A phenylalanine on a helix marks this site, with an arginine a turn away on either side and a proline-containing loop nearby. The target is a response regulatory domain-containing protein from Planctomycetaceae. None of these binders has been made or assayed, so every structure and binding effect is a prediction.

Target sequence: MILINSISVSKEIYQKDELLISEEKIPARVLIAEDSRGIQFLLKRLLDNKVDYVEFVDNGQLAIDAIEHAQAQSTPFDLVLMDMQMPVMNGHDATRKLRSLDYHQPIIALTAESTAGDRENCLRAGCSDYLSKPISLEGLIEILNRHLSPRS

Starting minibinder, 65 residues: MSKRLRIIRDPDEAERAVRRVLERQGIKFDADEFREAVSEDGKIEVIIDEDPVNPRLQVGPAKDN

Structure prediction before any mutation:
Amino acid sequence: MILINSISVSKEIYQKDELLISEEKIPARVLIAEDSRGIQFLLKRLLDNKVDYVEFVDNGQLAIDAIEHAQAQSTPFDLVLMDMQMPVMNGHDATRKLRSLDYHQPIIALTAESTAGDRENCLRAGCSDYLSKPISLEGLIEILNRHLSPRS
Amino acid sequence: MSKRLRIIRDPDEAERAVRRVLERQGIKFDADEFREAVSEDGKIEVIIDEDPVNPRLQVGPAKDN
């Protein structure tokens, strides 16, 4: 399904590029590990018309469980957004565990920290890339396009 | 740098701001679902890039504590 995700009335004439971009959907199943319900809600709204499927889990262990379950059902996730600061199991530990289990799909770190050391820690844990908070729709789409192949 | 970021922590103001930005982008907004999610967290931080032409939502905690 292709969803129209544009402000059509007041911007039609001078926002055509945004309208055309928002009509295209990335054919991907995305897992998001994030413990805040408000953040989950907003991310779901931003991505609902942009990807085929989004699933949320509240911590790193639940992310591992969800990935294993999806693989067992032959509906694997194409990309994971992993908040690095979560209770129970943080994103670094979850990423290391997944890589030790030969999980090679893109894992994108969601981080509030922007230092070179923070980026290095994410990469050392096995993350494919990172996305700094606060997260914009444009940043989400850019990272998804960078790490996901078109369907055909 | 060129952005005008507005950090909104009041649930009523956040709801109005999120609705405004999402509806301009053609994204359906359910106020009851938003309020339920905020209630479970106990707080909300919404960040709006107040570009006069194209205001945009940013998600995640603000830098300040």
């Amino acid at each position: 399904m292709i969803l129209i995700n544009s402000i059509s009335v007041s911007k039609e004439i001078y926002q055509k590029d945004e309208l055309l971009i928002s009509e295209e959907k990335i054919p991907a199943r995305v897992l998001i590990a994030e413990d805040s319900r408000g953040i989950q809600f907003l991310l779901k709204r931003l991505l609902d018309n942009k990807v085929d499927y989004v699933e949320f889990v509240d911590n790193g262990q639940l992310a591992i469980d969800a990935i294993e379950h999806a693989q067992a059902q032959s509906t694997p996730f194409d990309l994971v957004l992993m908040d690095m600061q979560m209770p129970v199991m943080n994103g670094h530990d979850a990423t290391r565990k997944l890589r030790s289990l030969d999980y090679h799909q893109p894992i994108i770190a969601l981080t509030a920290e922007s230092t070179a050391g923070d980026r290095e820690n994410c990469l050392r844990a096995g993350c494919s890339d990172y996305l700094s908070k606060p997260i914009s729709l444009e940043g989400l789409i850019e990272i998804l396009n960078r790490h996901l192949s078109p369907r055909s | 740098m060129s952005k005008r970021l507005r950090i909104i922590r009041d649930p009523d103001e956040a709801e109005r701001a999120v609705r405004r930005v999402l509806e301009r982008q053609g994204i359906k907004f359910d106020a009851d679902e938003f309020r339920e999610a905020v209630s479970e967290d106990g707080k909300i931080e919404v960040i709006i890039d107040e570009d006069p032409v194209n205001p945009r939502l940013q998600v995640g905690p603000a830098k300040d504590n």

That phenylalanine is target Phe41, and binder Phe29, Glu33 and Phe34 gather around it. The binder's first helix meets target Leu42 and Arg45, its second helix reaches target Ser36 and Arg37, and its third strand runs along the target loop from Pro134 to Ser136. Each candidate carries changes to the parent, the best binder so far, and is compared with it.

The first candidate carries p.Glu40Lys, replacing a second-helix glutamate that forms a salt bridge with target Arg37. It is predicted to bind more tightly and becomes the parent. Lys40 still lies against Arg37, but the pose shifts and binder Val59 gains contact with target Leu46. Losing a salt bridge is an unlikely source of improvement, so the benefit may come from the repositioning.

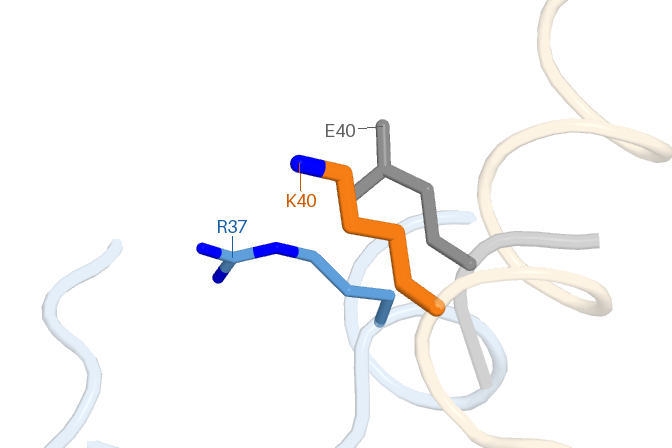
The p.Glu40Lys change beside target Arg37, with the old side chain gray, the new one orange and the target blue. Only one of the repeated predictions is pictured each time, with dashes for its possible hydrogen bonds; the text follows the consensus of the predictions, so the two can differ.

The next candidate combines p.Leu22Arg, p.Phe29Ala and p.Arg56Glu. In the parent, Leu22 touches target Arg45, Phe29 touches target Phe41, and Arg56 forms a salt bridge with target Glu138. Binding is predicted to be far weaker, and no reliable pose emerges. Two changes bring like charges together and the other removes an aromatic contact, so any could be responsible.

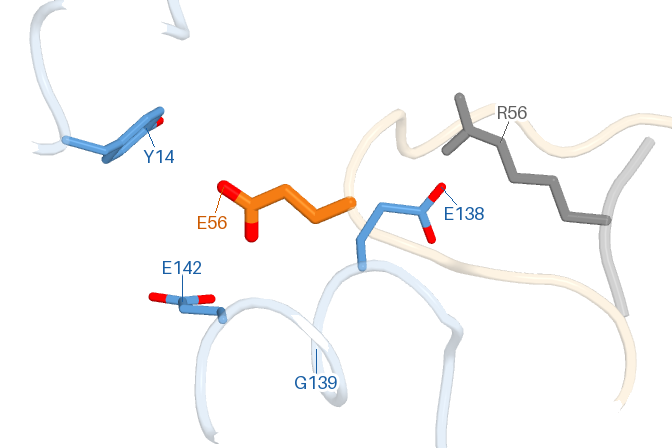
The p.Arg56Glu change, overlaid on the parent's pose, with target Tyr14, Glu138, Gly139 and Glu142.

Now take p.Met1Gln, p.Gln58Ser and p.Val59Ile together. Met1 has no steady target contact, while in the third strand Gln58 touches target Ser136, and Val59 touches target Ile39, Leu42, Leu43 and Leu46 and shares a backbone hydrogen bond with target Ile135. This candidate is predicted to bind more tightly, and all three changes are carried forward.

The binder settles differently. Ser58 meets target Pro134, and Ile59 rests on target Gly38, its backbone hydrogen bonding to target Ser36 and Ile39. Binder Gln25, Ala37 and Asn54 gain target Leu137, Phe41 and Ser136, respectively, while binder Val18, Leu22 and Arg56 lose their packing against target Leu42, Arg45 and Glu138. The strand's new alignment plausibly helps, but no single change can be credited.

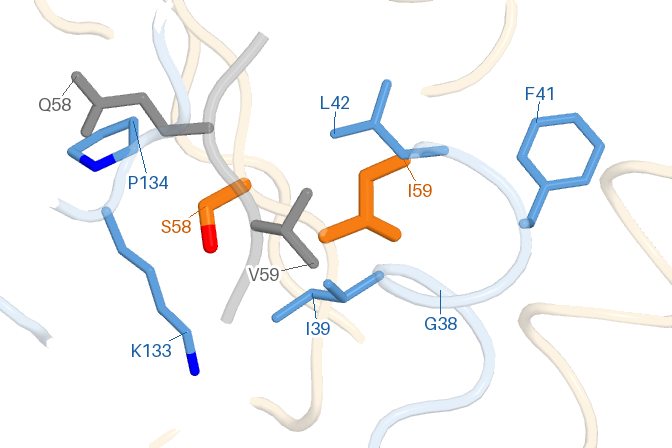
The p.Val59Ile and p.Gln58Ser changes near target Gly38, Ile39, Phe41 and Pro134, with the old binder overlaid on the new pose.

With p.Ser58His, a bulky ring replaces the serine lying against target Pro134. The candidate is predicted to bind more weakly, so serine stays. His58 touches target Ser136 instead, and the pose shifts, undoing the recent gains at binder Gln25, Ala37 and Asn54. Since glutamine here also touches Ser136, a small side chain may be what allows the parent's alignment.

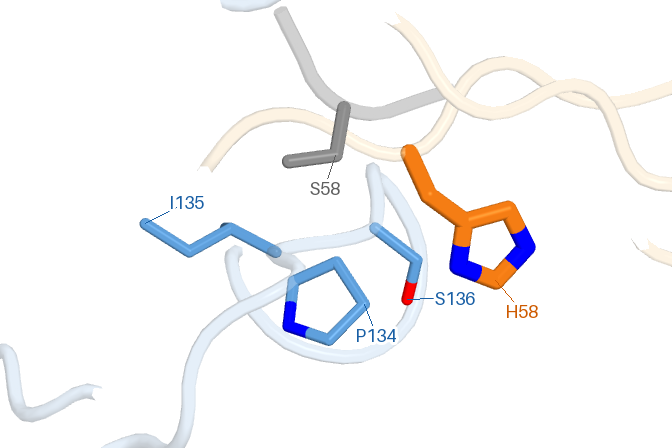
The p.Ser58His change by target Pro134, Ile135 and Ser136, with the old binder overlaid on the new pose.

Consider p.Leu22Arg with p.Phe29Tyr and p.Pro55Glu. Leu22 now only grazes target Phe41 and nearby leucines, Phe29 rests on Phe41, and Pro55 meets target Leu137 through packing and a backbone hydrogen bond. Predicted binding is much weaker, with no dependable placement. Putting two charges beside hydrophobic surface is a likely cost, though the tyrosine's effect cannot be separated.

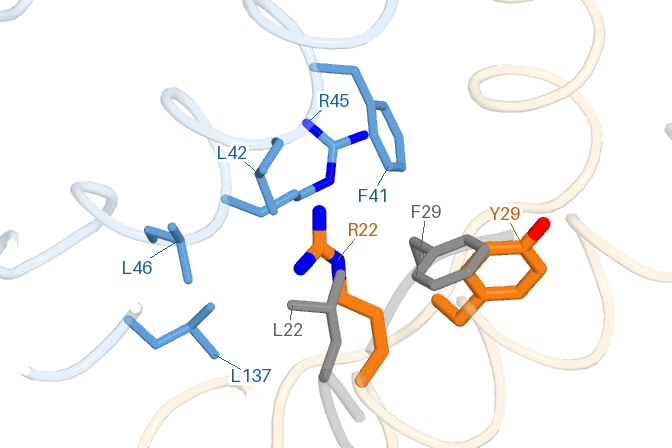
The p.Leu22Arg and p.Phe29Tyr changes, overlaid on the parent's pose, near target Phe41, Leu42, Arg45 and Leu137.

The changes p.Ala37Trp, p.Lys40Tyr and p.Asp41Glu all fall in the second helix. Ala37 touches target Phe41, Lys40 touches target Arg37, and Asp41 hydrogen bonds to target Ser36 and the backbone of target Arg37 and Gly38. The combination is predicted to bind more weakly. Both new aromatic residues reach Arg37, but Glu41 merely brushes it and loses the hydrogen bonds. Aspartate appears to cap the start of the target helix, a job for which glutamate may be too long.

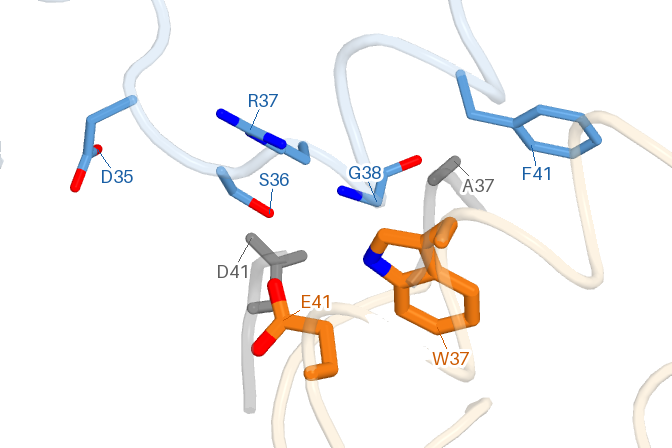
The p.Asp41Glu and p.Ala37Trp changes beside target Ser36, Arg37, Gly38 and Phe41.

Another candidate joins p.Leu22Asn, p.Glu33Gln and p.Ala37Gly. Leu22 skirts the target's hydrophobic patch, Glu33 and Ala37 touch target Phe41, and Glu33 also pairs with the charge of target Arg45. It is predicted to bind far more weakly, and its position is uncertain. The lost charge could matter, as could helix stability, since asparagine and glycine are both poor helix formers.

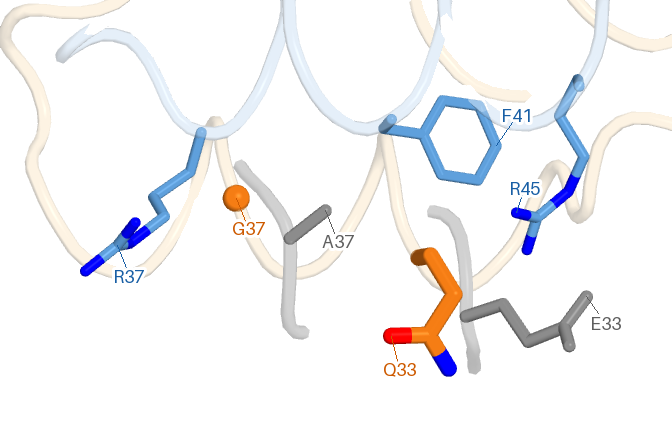
The p.Glu33Gln and p.Ala37Gly changes, overlaid on the parent's pose, with target Arg37, Phe41 and Arg45.

Next come p.Asp41Ser, p.Pro55Lys and p.Leu57Phe. Asp41 caps the target helix, Pro55 meets target Leu137, and Leu57 touches target Leu42 and Leu137 while its backbone pairs with target Ile135. Much weaker binding is predicted, without a credible pose. Serine may be a poorer cap, and lysine or phenylalanine may fit badly against the target's leucines.

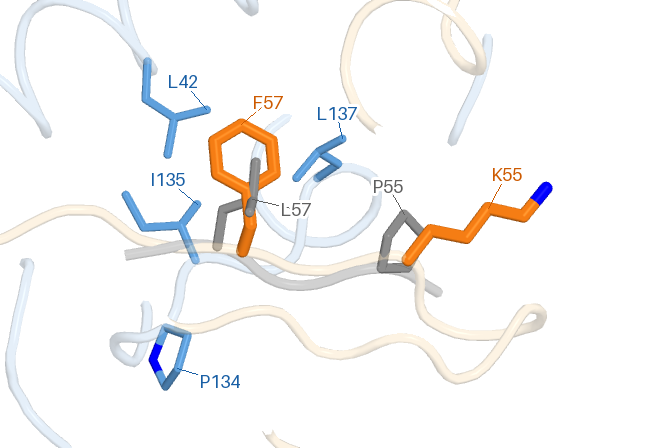
The p.Leu57Phe and p.Pro55Lys changes, overlaid on the parent's pose, with target Leu42, Pro134, Ile135 and Leu137.

On its own, p.Ala37Gln lengthens a side chain that touches target Phe41. Predicted binding is about the same, and the parent keeps alanine. Gln37 preserves the contact, which suggests room here for a longer, helix-friendly residue.

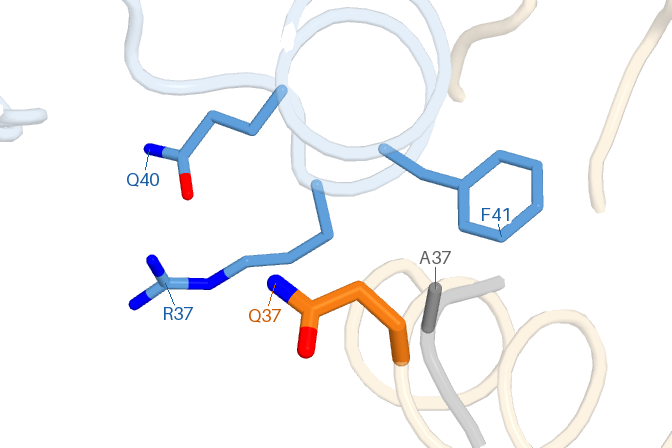
The p.Ala37Gln change near target Arg37, Gln40 and Phe41, with the old binder overlaid on the new pose.

The following candidate has p.Ser39Ala, p.Ile44Leu and p.Arg56Lys. Ser39 in the second helix and Ile44 in the second strand make no steady target contact, while Arg56 lies along target Pro134, Ile135 and Ser136. It is predicted to bind more tightly and takes over as parent. Lys56 keeps the same partners, and Ala39 and Leu44 gain none, so the contacts do not explain the result. Alanine may stabilize its helix, but that effect is not isolated.

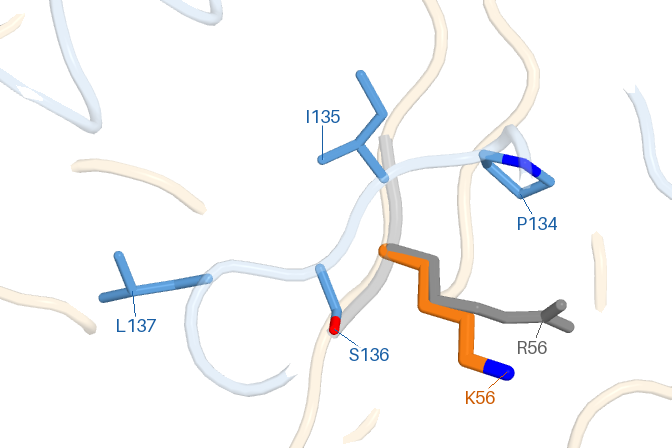
The p.Arg56Lys change alongside target Pro134, Ile135, Ser136 and Leu137.

The change p.Lys40Glu restores the starting residue where lysine rests on target Arg37. This candidate is predicted to bind far more weakly. The salt bridge returns, but the pose shifts: binder Asp41 loses its packing and hydrogen bond with Arg37, and binder Asn54 its hydrogen bond to target Ser36. Those losses may outweigh the charge pair in this particular sequence.

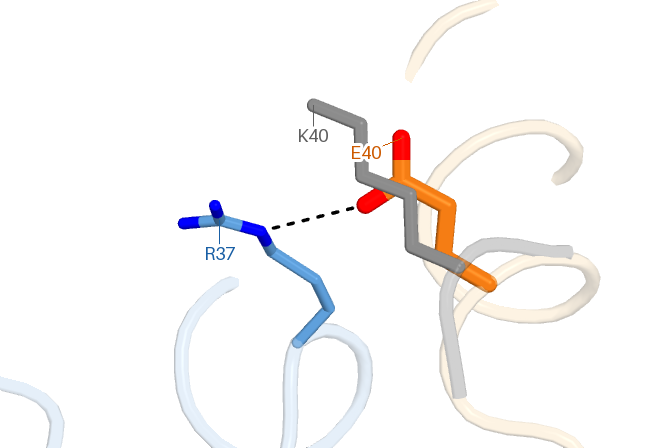
The p.Lys40Glu change beside target Arg37.

Together, p.Leu5Ala, p.Phe34Met and p.Ala37Gly alter residues that now touch target Pro134, Phe41 and Arg37, respectively. The prediction is for much weaker binding. Ala5 loses its contact, Met34 stays on Phe41, and Gly37 forms a backbone hydrogen bond with target Gly38. In the shifted pose, binder Asp41 loses part of its hold on target Ser36 and Arg37, so a disturbed cap may again contribute.

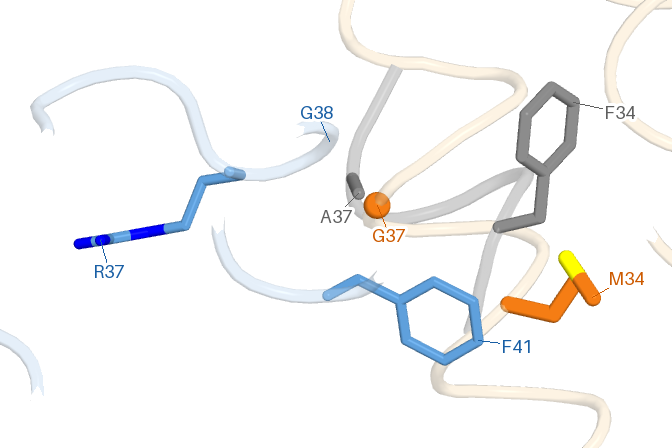
The p.Ala37Gly and p.Phe34Met changes with target Arg37, Gly38 and Phe41.

In the loop before the third strand, p.Val53Lys replaces a valine with no steady target contact. Predicted binding is essentially unchanged, and valine stays. Lys53 only skims target Glu138, probably too lightly to matter, and a salt bridge from binder Glu33 to target Lys44 appears without evident benefit.

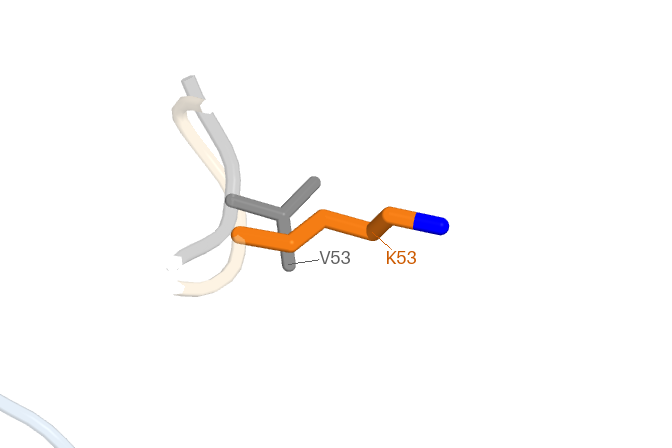
The p.Val53Lys change, with no target residue near enough to draw.

At the binder's C terminus, p.Asn65Gln swaps an amide that has no lasting contact with the target. The candidate is predicted to bind about as tightly as the parent and is not kept. Gln65 finds no partner either, which likely explains the result.

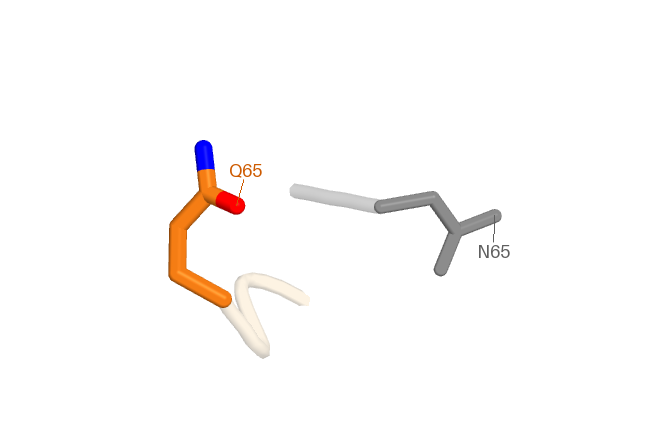
The p.Asn65Gln change, with the old binder overlaid on the new pose and no target residue close enough to show.

Back in the second helix, p.Phe34Lys, p.Ala37Ser and p.Asp41Glu replace a contact with target Phe41, a contact with target Arg37 and the capping aspartate. Binding is expected to be far weaker, and the binder cannot be placed with confidence. A charge in place of an aromatic ring and a lengthened cap are both plausible causes.

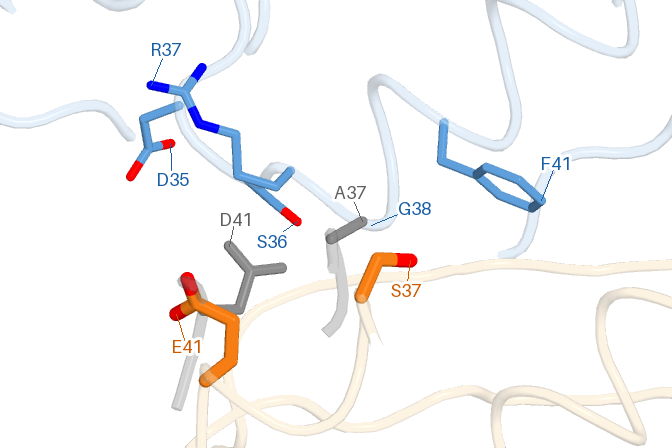
The p.Asp41Glu and p.Ala37Ser changes, overlaid on the parent's pose, near target Ser36, Arg37, Gly38 and Phe41.

Take p.Lys40Leu, p.Ile47Thr and p.Leu57Asn, whose original residues rest on target Arg37, Pro134 and Leu42, respectively. This candidate is predicted to bind much more weakly and has no trustworthy pose. Threonine and asparagine put polar groups where hydrophobic side chains meet hydrophobic partners, which probably costs packing.

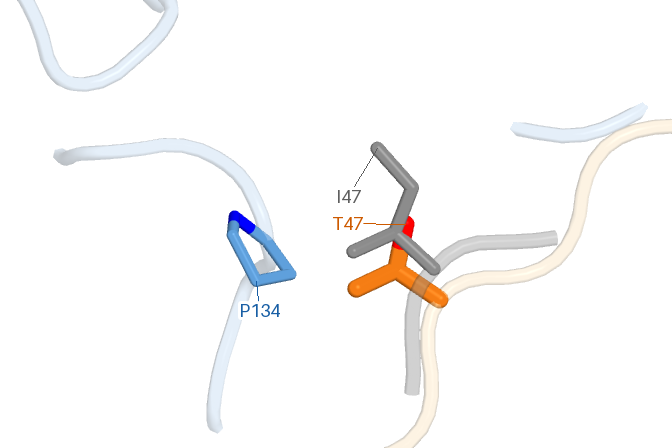
The p.Ile47Thr change, overlaid on the parent's pose, beside target Pro134.

Near the binder's N terminus, p.Lys3Arg changes a lysine with no steady partner on the target. Predicted binding holds level, and the parent stands. Arg3 keeps the charge and also stays out of the interface, while a salt bridge from binder Glu33 to target Lys44 again seems to add little.

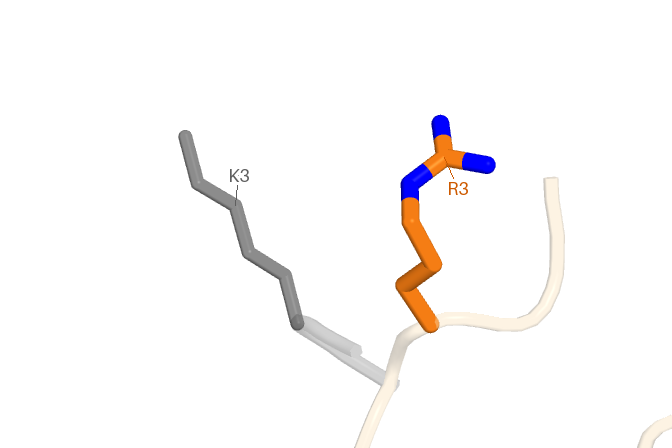
The p.Lys3Arg change, with the old binder overlaid on the new pose and no target residue within drawing range.

The reversion p.Ile59Val trims one carbon from a residue that lies on target Gly38 and Phe41 and hydrogen bonds through its backbone to target Ser36 and Ile39. Far weaker binding is predicted, with no well-defined pose. Valine is accommodated in the starting alignment, so the need for isoleucine probably belongs to the newer one, where its extra bulk may seat the strand.

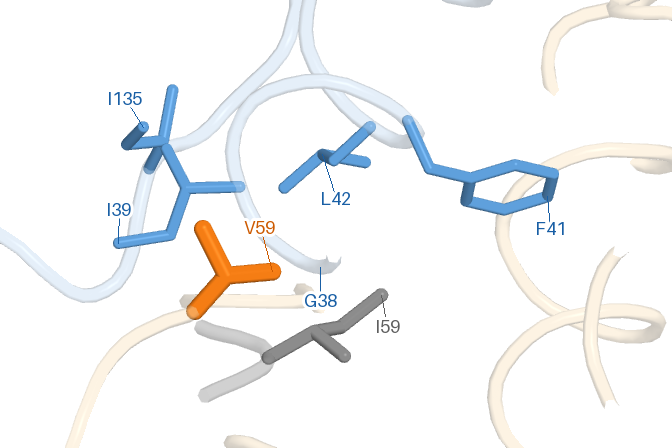
The p.Ile59Val change, overlaid on the parent's pose, among target Gly38, Ile39, Phe41, Leu42 and Ile135.

One candidate combines p.Lys40Glu, p.Val53Lys and p.Asn65Gln. Of the old residues, only Lys40 has a steady contact, with target Arg37. It is predicted to bind about as tightly as the parent, which is retained. Glu40 forms its salt bridge, Lys53 grazes target Glu138, and Gln65 remains free. Unlike with p.Lys40Glu alone, the pose holds, and the contacts do not say why. The cost of glutamate here seems to depend on the rest of the sequence.

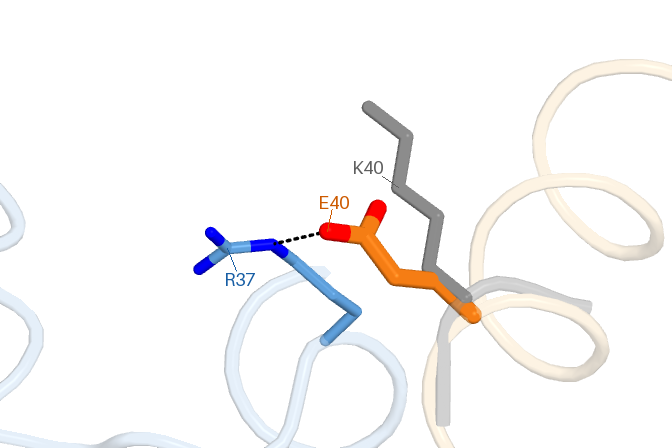
The p.Lys40Glu change in the combined candidate, next to target Arg37.

The best design overall carries p.Met1Gln, p.Ser39Ala, p.Glu40Lys, p.Ile44Leu, p.Arg56Lys, p.Gln58Ser and p.Val59Ile. It is predicted to bind far more tightly than the starting design, and its interface is modelled with confidence.

Final sequence: QSKRLRIIRDPDEAERAVRRVLERQGIKFDADEFREAVAKDGKLEVIIDEDPVNPKLSIGPAKDN

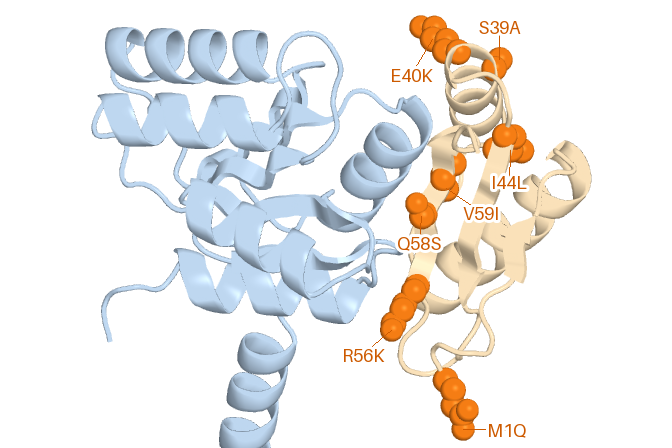
The whole final complex, with the target pale blue, the binder pale orange and side chains that differ from the start as orange spheres.

The predictions favor a binder that engages both the start of the target helix and the neighbouring loop. At the helix, they favor binder Asp41 as a short, charged hydrogen bond acceptor for target Ser36, Arg37 and Gly38, with binder Ile59 against target Gly38 and Phe41. Along the loop, they favor a small residue, binder Ser58, beside target Pro134, and binder Leu57 pairing its backbone with target Ile135. Hydrophobic side chains complete the interface: binder Phe29 and Phe34 on target Phe41, binder Leu5 and Ile47 on target Pro134, and binder Leu57 on target Leu42. Single changes support Ser58 and Ile59, whereas the case for the others rests on contacts and combined changes.

Lysine is the safer predicted choice at binder position 40, since a salt bridge to target Arg37 brings no net gain. In this pose the predictions disfavor histidine at binder position 58 and valine at 59. Less directly, they argue against replacing Asp41, placing glycine in the second helix, or putting charged or polar side chains against the target's hydrophobic surface.